Engineer: The surface our nanobody covers is a mostly helical patch, edged by loops, on acyl carrier protein from Methylobacterium.

Target sequence: MTPPTSTSSRSDRGAVEAAARATFARLVETWGRPDLENPGPEDDVYERLDSFAVVELLLETESEIERTVGRYVPLANESILDSTKSPLRRFQGWIDYVAETVEHG

Starting binder: QVQLVESGGGLVQAGDSLRLSCAASGRTDSIKIMGWFRQAPGKERERVASIFVEFDIPDYADSVKGRFTISRDNAKRTLYLQMNTLKPEDTAVYYCAALSRRANTYWGQGTQVTVSS

The predicted pose of the binder on its target:
Amino acid sequence: MTPPTSTSSRSDRGAVEAAARATFARLVETWGRPDLENPGPEDDVYERLDSFAVVELLLETESEIERTVGRYVPLANESILDSTKSPLRRFQGWIDYVAETVEHG
Amino acid sequence: QVQLVESGGGLVQAGDSLRLSCAASGRTDSIKIMGWFRQAPGKERERVASIFVEFDIPDYADSVKGRFTISRDNAKRTLYLQMNTLKPEDTAVYYCAALSRRANTYWGQGTQVTVSS
């Protein structure tokens, strides 16, 4: 028995990535941080957020993902706040982290 | 619902130490991060220190690194801020804050810390 179509998997990933990007954009506006608008894929977001903001991003992203895919996927990981290992050291790294976590979770 | 109650503020001299406490009650199992913020007269509220509850990872503002230590007592549901080598610039109202998965940020009433030169 093979899985349905790869289109379903790609639709989920695309929707998840869009949800993560939209969440970040909304929070940038809420935080009043125009310096963080429209980050490039290699932009280091970790350096520019404090830990409270990082956890807010994590929690709001979890909520948006749950709304998008219909199930709760925890995103918390001790690497999130690690200065060397955080996926937030590259904005695309964050988007990839979220998508991969939902895929395997 | 989470309630946060700060204590331990006061008037001290530069160089002194002070320990703030924040007692948490209510649905505290939903808390994901706790922290201390401060607001000096005429300034915006700023984060001082926070702790990522699930992994017990602390984080500090640059202005307090090496001088302040955040910690928790799990059994007492209490957050602490040990403030050493206090400076007049640390004068502010200090607020305990918590962020939970389903609720917005919860705030305590604040406790005044005044550091005289």

Analyst: Every structure and binding effect here is predicted rather than measured. Numbering runs sequentially along each chain, not by an antibody scheme. Substitutions are always in the binder, and each step starts from the running best.

Engineer: Binder Ile33 in CDR1 rests against target Ser51, Phe52 and Val55, while Arg101 in CDR3 grazes target Leu59. Is binding better after I33T and R101Y, or not?

Analyst: Not. It's predicted to be far worse. Thr33 loses target Ser51, and binder Ile57 loses target Glu78. Tyr101 reaches target Tyr72 and binder Arg102 pairs with target Glu66, but these apparently cannot compensate.

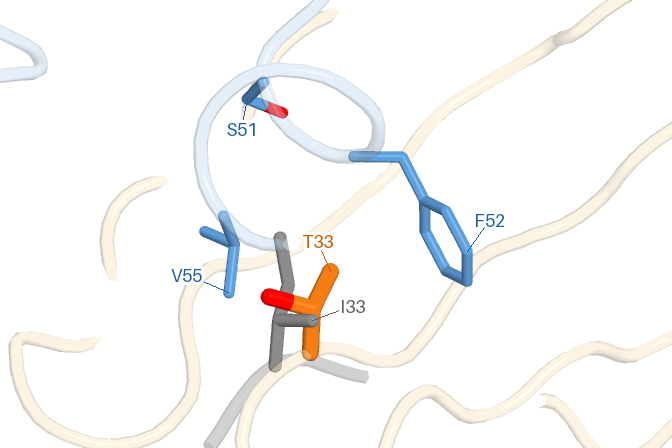
I33T beside target Ser51, Phe52 and Val55, with the old side chain gray, the new one orange and target residues blue. Each close-up shows one of several predicted models, with close polar atoms joined by dashes; a bond that most other predictions lack is treated as absent in the text.

Engineer: In CDR2, Ser50 hydrogen-bonds to target Ser51 and touches target Phe52, while Phe55 lies on the target's Ala76, Asn77 and Glu78 loop. Is S50Y with F55H a neutral change?

Analyst: No, it's predicted to be highly detrimental, and no reliable pose emerges. Tyrosine may be too bulky for the serine's space.

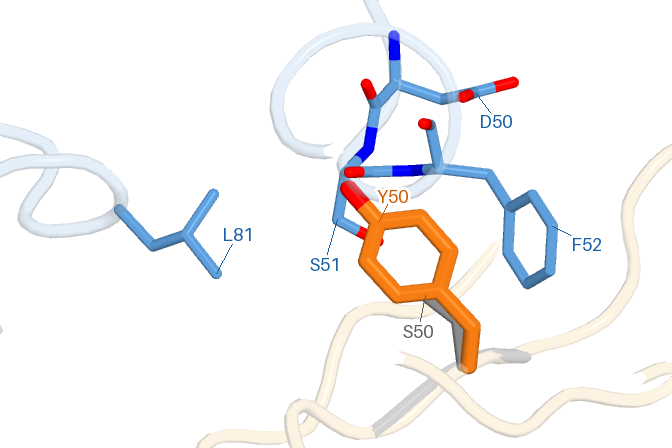
S50Y overlaid on the earlier pose, with target Asp50, Ser51, Phe52 and Leu81.

Engineer: Binder Gly35 skims target Phe52, and Phe55 covers that loop. Weaker or stronger: the binder with G35S and F55R?

Analyst: Much weaker in prediction, with no dependable pose. Crowding at 35 or losing the ring at 55 could be responsible.

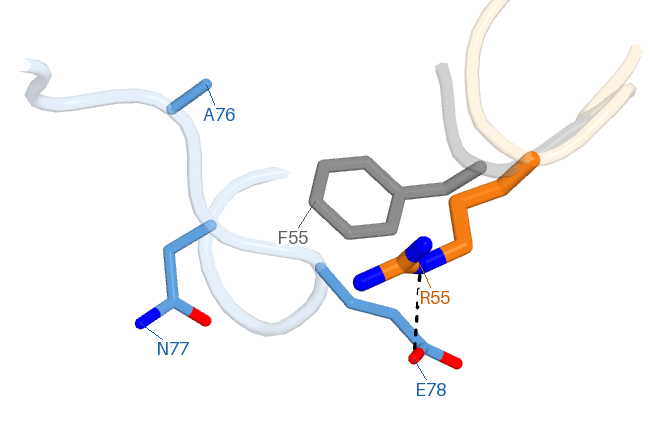
F55R with target Ala76, Asn77 and Glu78.

Engineer: Binder Lys32 leans on target Leu59, and Asn104 has no lasting contact. Tell me if K32A with N104Q compromises binding.

Analyst: It doesn't; it strengthens predicted binding, and both join the running best. Ala32 only brushes target Val55 and Leu59, and Gln104 finds no steady partner, so their contacts don't explain the gain.

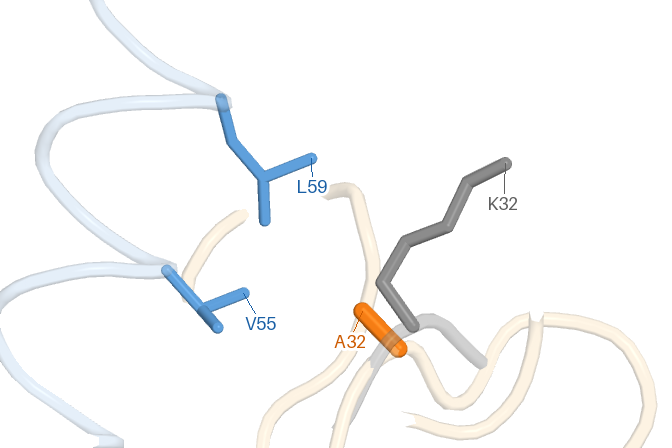
K32A with target Val55 and Leu59.

Engineer: Binder Arg101 now forms a salt bridge with target Glu62 and a hydrogen bond with target Tyr72. Ala98 grazes target Phe52, and Phe55 still covers the loop. What is the expected affinity change for F55G, A98M and R101I?

Analyst: A large expected decrease. Gly55 lets go of the loop, Met98 adds nothing, and Ile101 merely brushes target Leu59, which binder Ala103 now contacts. Losing the ring plausibly contributes, though the arginine's bonds disappear too.

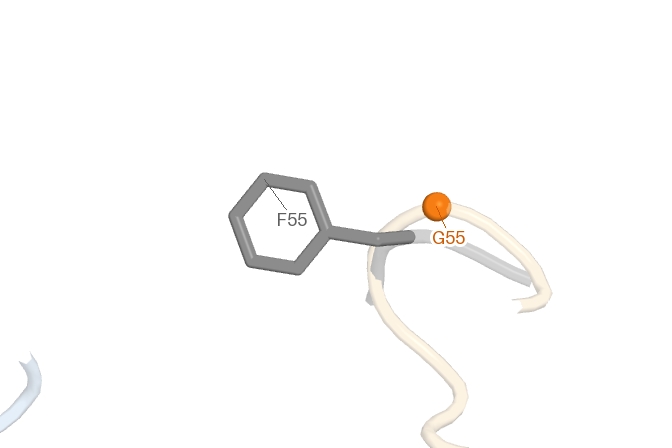
F55G with the old binder overlaid on the new pose and no target residue near enough to draw.

Engineer: The binder's own Phe52 sits against target Val55 and Leu81, while Gly35 skims the target's Phe52. What happens to binding if we go with G35I and F52W?

Analyst: Predicted binding gets much weaker. Trp52 adds target Leu58 and Ile80. Ile35 presses on target Phe52, but binder Phe37 and Ala97 lose that ring, suggesting that a side chain at 35 displaces it.

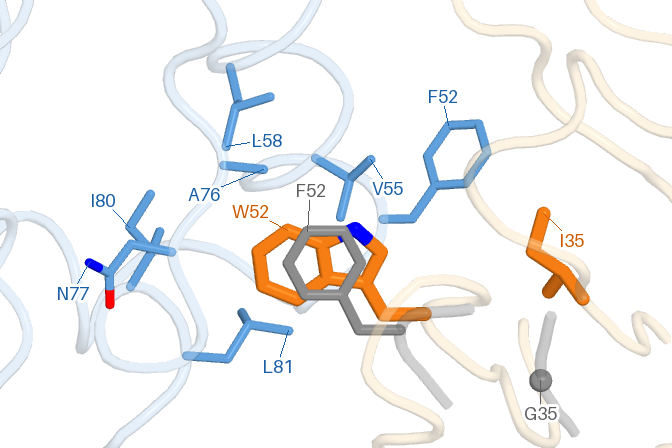
F52W and G35I with target Phe52, Val55, Leu58, Ala76, Asn77, Ile80 and Leu81.

Engineer: From those same two residues and contacts, is binding better after G35W and F52R?

Analyst: No, it's computed to be far worse, with no trustworthy pose. Tryptophan probably overfills the glycine's space, and arginine would bring charge onto a nonpolar patch.

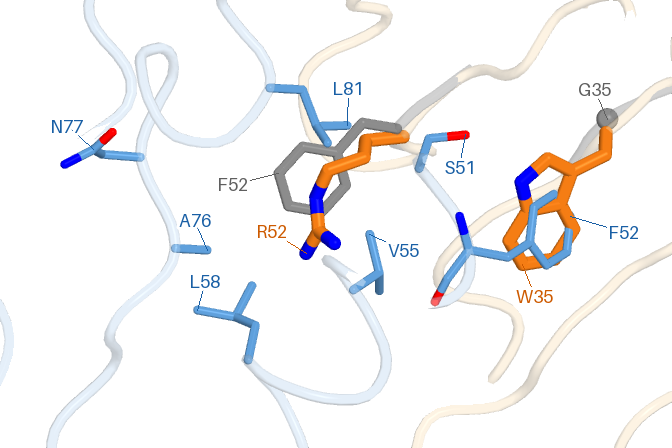
F52R and G35W overlaid on the earlier pose, with target Ser51, Phe52, Val55, Leu58, Ala76, Asn77 and Leu81.

Engineer: Binder Ile33 touches target Ser51, Phe52 and Val55, and Ile57 touches target Glu78. Is I33L with I57P neutral as far as binding goes?

Analyst: No, it's predicted to be very detrimental, and the pose is uncertain. Proline may distort CDR2, or leucine's different branching may fit poorly.

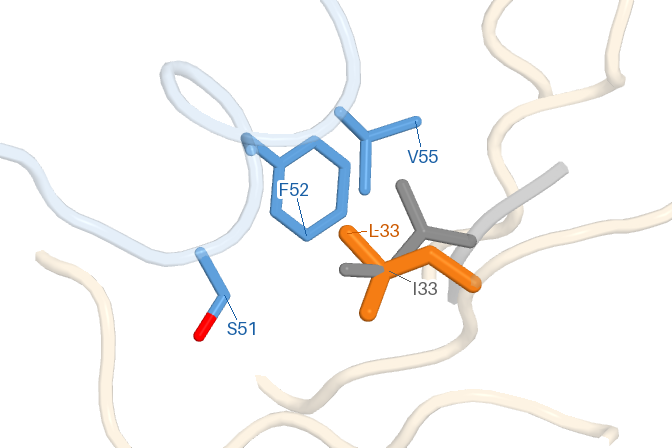
I33L with target Ser51, Phe52 and Val55.

Engineer: Binder Leu99 spans target Phe52, Val55, Glu56 and Leu59, and Ala98 grazes the first of those. Binder Phe52 meets target Val55 and Leu81. Weaker or stronger with F52W, A98G and L99N?

Analyst: Far weaker, as modelled. Trp52 adds target Leu58, Ala76, Asn77 and Ile80, and Gly98 stays marginal, but Asn99 keeps only target Phe52. Losing leucine's nonpolar cover over the helix is a likely cost.

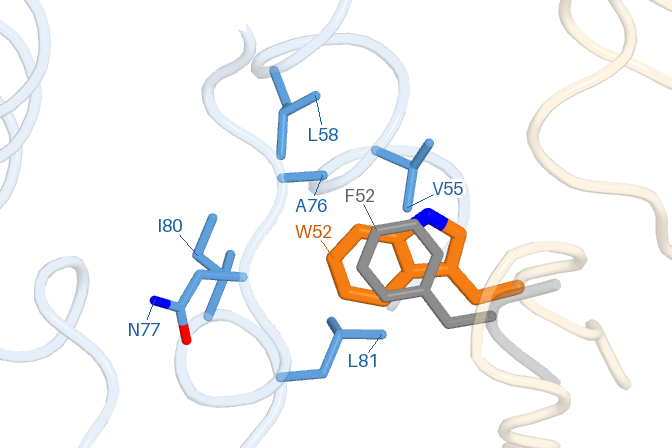
F52W with target Val55, Leu58, Ala76, Asn77, Ile80 and Leu81.

Engineer: Binder Ala32 brushes target Val55 and Leu59, and Phe55 lies on the loop. Tell me if A32G with F55Y compromises binding.

Analyst: Yes, predicted binding is compromised. Gly32 keeps the light contacts, while Tyr55 holds the loop and adds a hydrogen bond to the backbone of target Ala76. The contacts don't account for the decline.

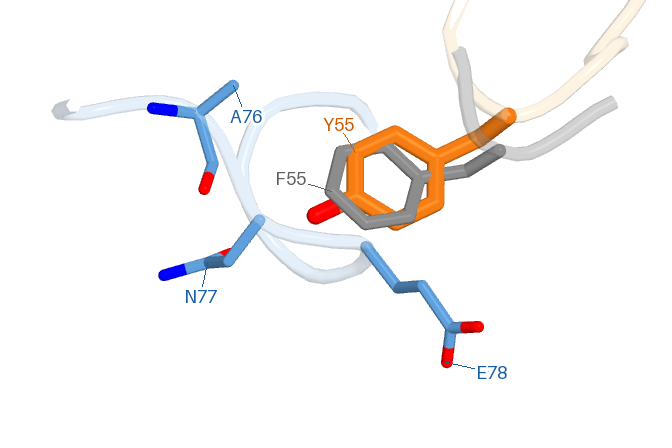
F55Y with target Ala76, Asn77 and Glu78.

Engineer: Binder Ser50 engages target Ser51 and Phe52, and Leu99 spans its four helix residues. What is the expected affinity change for S50N with L99V?

Analyst: A predicted decrease. Asn50 adds a hydrogen bond to target Phe52's backbone, and binder Thr105 gains one to target Glu56. However, Val99 loses target Val55, Ile33 loses target Ser51, and Phe55 loses target Ala76 and Asn77. The lost packing seems to outweigh the new bonds.

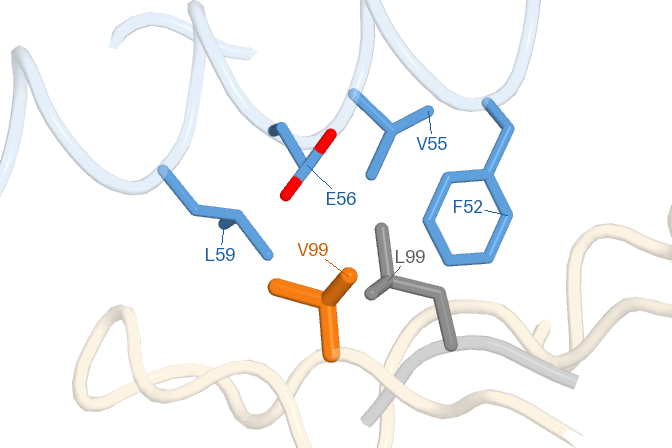
L99V with target Phe52, Val55, Glu56 and Leu59.

Engineer: Binder Ala97 touches target Phe52, and Arg101 bonds to target Glu62 and Tyr72. What happens if we go with A97E and R101A?

Analyst: Nothing really; predicted binding is roughly unchanged, and the running best stays. Glu97 still touches target Phe52, while Ala101 only grazes target Leu59. The arginine's bonds look dispensable, unless the two substitutions offset each other.

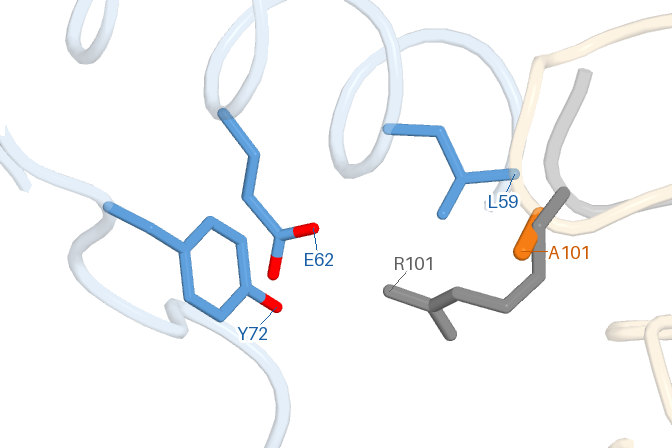
R101A with target Leu59, Glu62 and Tyr72.

Engineer: Arg101 therefore keeps those bonds, while Ser100 skims target Leu59 and Ala103 skims target Glu60. Is binding better after S100T, R101Y and A103I, or not?

Analyst: Better, yes, by prediction, and all three enter the running best. Thr100 remains peripheral, Tyr101 settles on target Leu59, and Ile103 covers target Leu59 and Glu60. Burying that leucine probably helps, though no single substitution can take the credit.

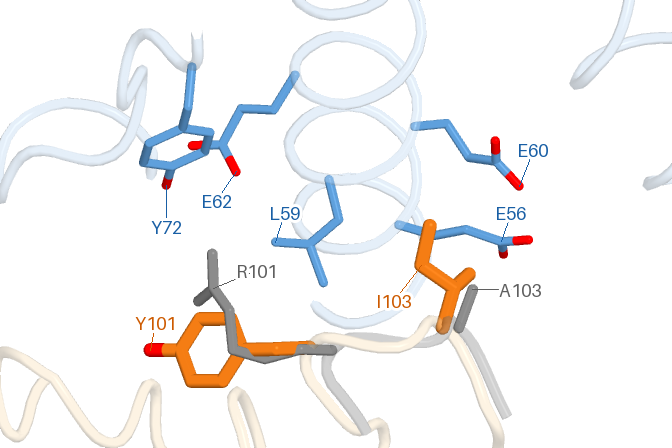
A103I and R101Y with target Glu56, Leu59, Glu60, Glu62 and Tyr72.

Engineer: Binder Ile57 meets target Glu78, and Ala97 meets target Phe52. Is I57G with A97S a neutral change?

Analyst: No, it's computed to be detrimental. Ser97 keeps its contact, but Gly57 has no steady partner. Lost packing or a floppier CDR2 may be the reason.

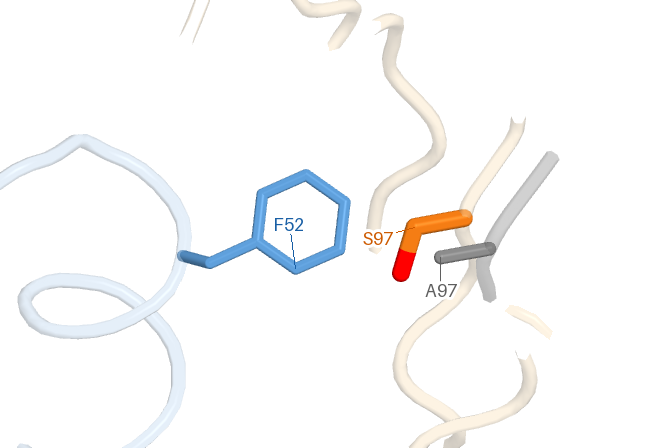
A97S with target Phe52.

Engineer: Binder Ile33 touches target Ser51, Phe52 and Val55, Gly35 skims that same ring, and Ile103 covers target Leu59 and Glu60. Weaker or stronger with I33N, G35R and I103T?

Analyst: Much weaker, the prediction says, with no credible pose. All three add polarity near nonpolar target residues, and arginine probably lacks room at 35.

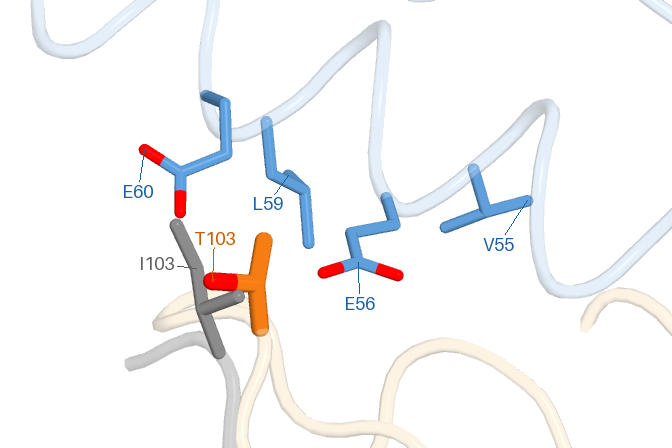
I103T overlaid on the earlier pose, with target Val55, Glu56, Leu59 and Glu60.

Engineer: Binder Met34 grazes target Phe52, and Thr105 has no stable contact. Tell me if M34I with T105Y compromises binding.

Analyst: It doesn't; modelled binding strengthens, and the running best takes both. Ile34 still only grazes, but Tyr105 lies against target Phe52 and Glu56 and hydrogen-bonds to the glutamate. A ring with a hydroxyl plausibly suits that mixed surface, although its effect isn't isolated.

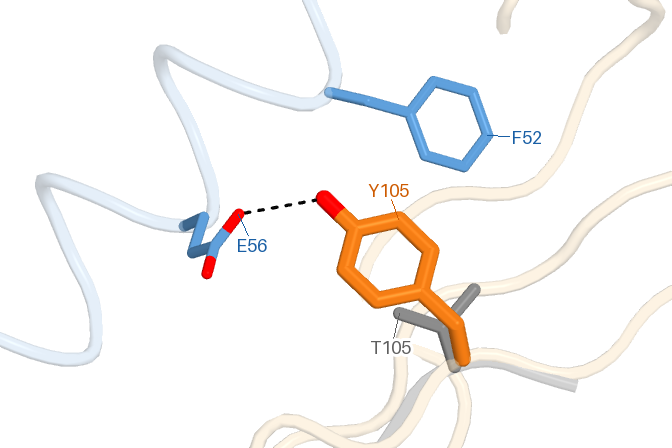
T105Y with target Phe52 and Glu56.

Engineer: With Ile34 and Tyr105 so placed, and binder Phe52 on target Val55 and Leu81, what is the expected affinity change for I34F, F52Y and Y105K?

Analyst: A large predicted decrease. Phe34 and Tyr52 keep their predecessors' contacts. Lys105 forms a salt bridge with target Glu56 but leaves target Phe52. Charge pairing may be a poor replacement for aromatic packing, though the other substitutions could also strain the fit.

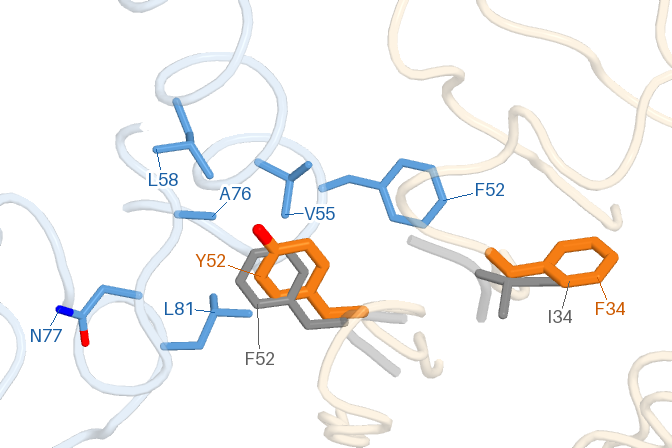
F52Y and I34F with target Phe52, Val55, Leu58, Ala76, Asn77 and Leu81.

Engineer: Binder Phe55 covers target Ala76, Asn77 and Glu78, and Ile103 covers target Leu59 and Glu60. What happens with F55E and I103T?

Analyst: Computed binding gets much weaker. Thr103 keeps both contacts and adds a hydrogen bond to target Glu60, but Glu55 retains only target Asn77. The missing ring and repulsion from target Glu78 are plausible causes.

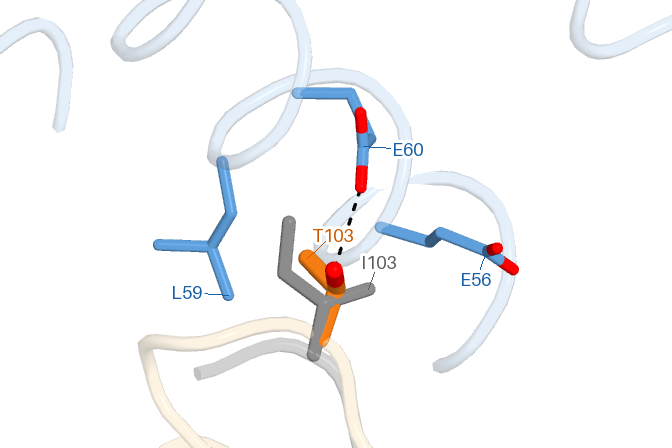
I103T with target Glu56, Leu59 and Glu60.

Engineer: Which design is best overall?

Analyst: The one carrying K32A, M34I, S100T, R101Y, A103I, N104Q and T105Y. It is predicted to bind far better than the start, with a confidently modelled interface.

Its sequence: QVQLVESGGGLVQAGDSLRLSCAASGRTDSIAIIGWFRQAPGKERERVASIFVEFDIPDYADSVKGRFTISRDNAKRTLYLQMNTLKPEDTAVYYCAALTYRIQYYWGQGTQVTVSS

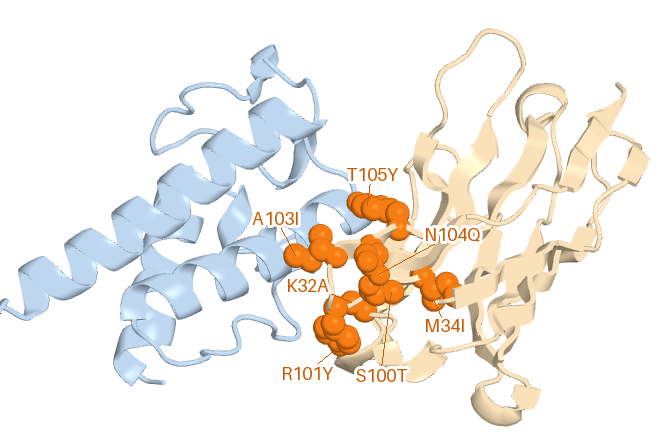
The whole final complex, with the target pale blue, the binder pale orange and side chains that differ from the start as orange spheres.

Engineer: So what does this target want from a binder?

Analyst: The predictions favor a largely nonpolar enclosure for target Phe52, built from binder Ile33, Phe37, Ala97, Leu99 and Tyr105. At its rim, small Ser50 hydrogen-bonds to target Ser51, and Tyr105 to target Glu56. They also favor phenylalanine at binder 52 against target Val55 and Leu81, binder Phe55 and Ile57 along the target loop, and large hydrophobic groups at binder 101 and 103 over target Leu59.

They argue against replacing binder Gly35, Phe52 or Phe55, or making binder 33, 57 or 99 smaller or more polar. Every such variant fares worse, though always alongside other substitutions. Above all, they discourage giving up close packing to gain a hydrogen bond or salt bridge.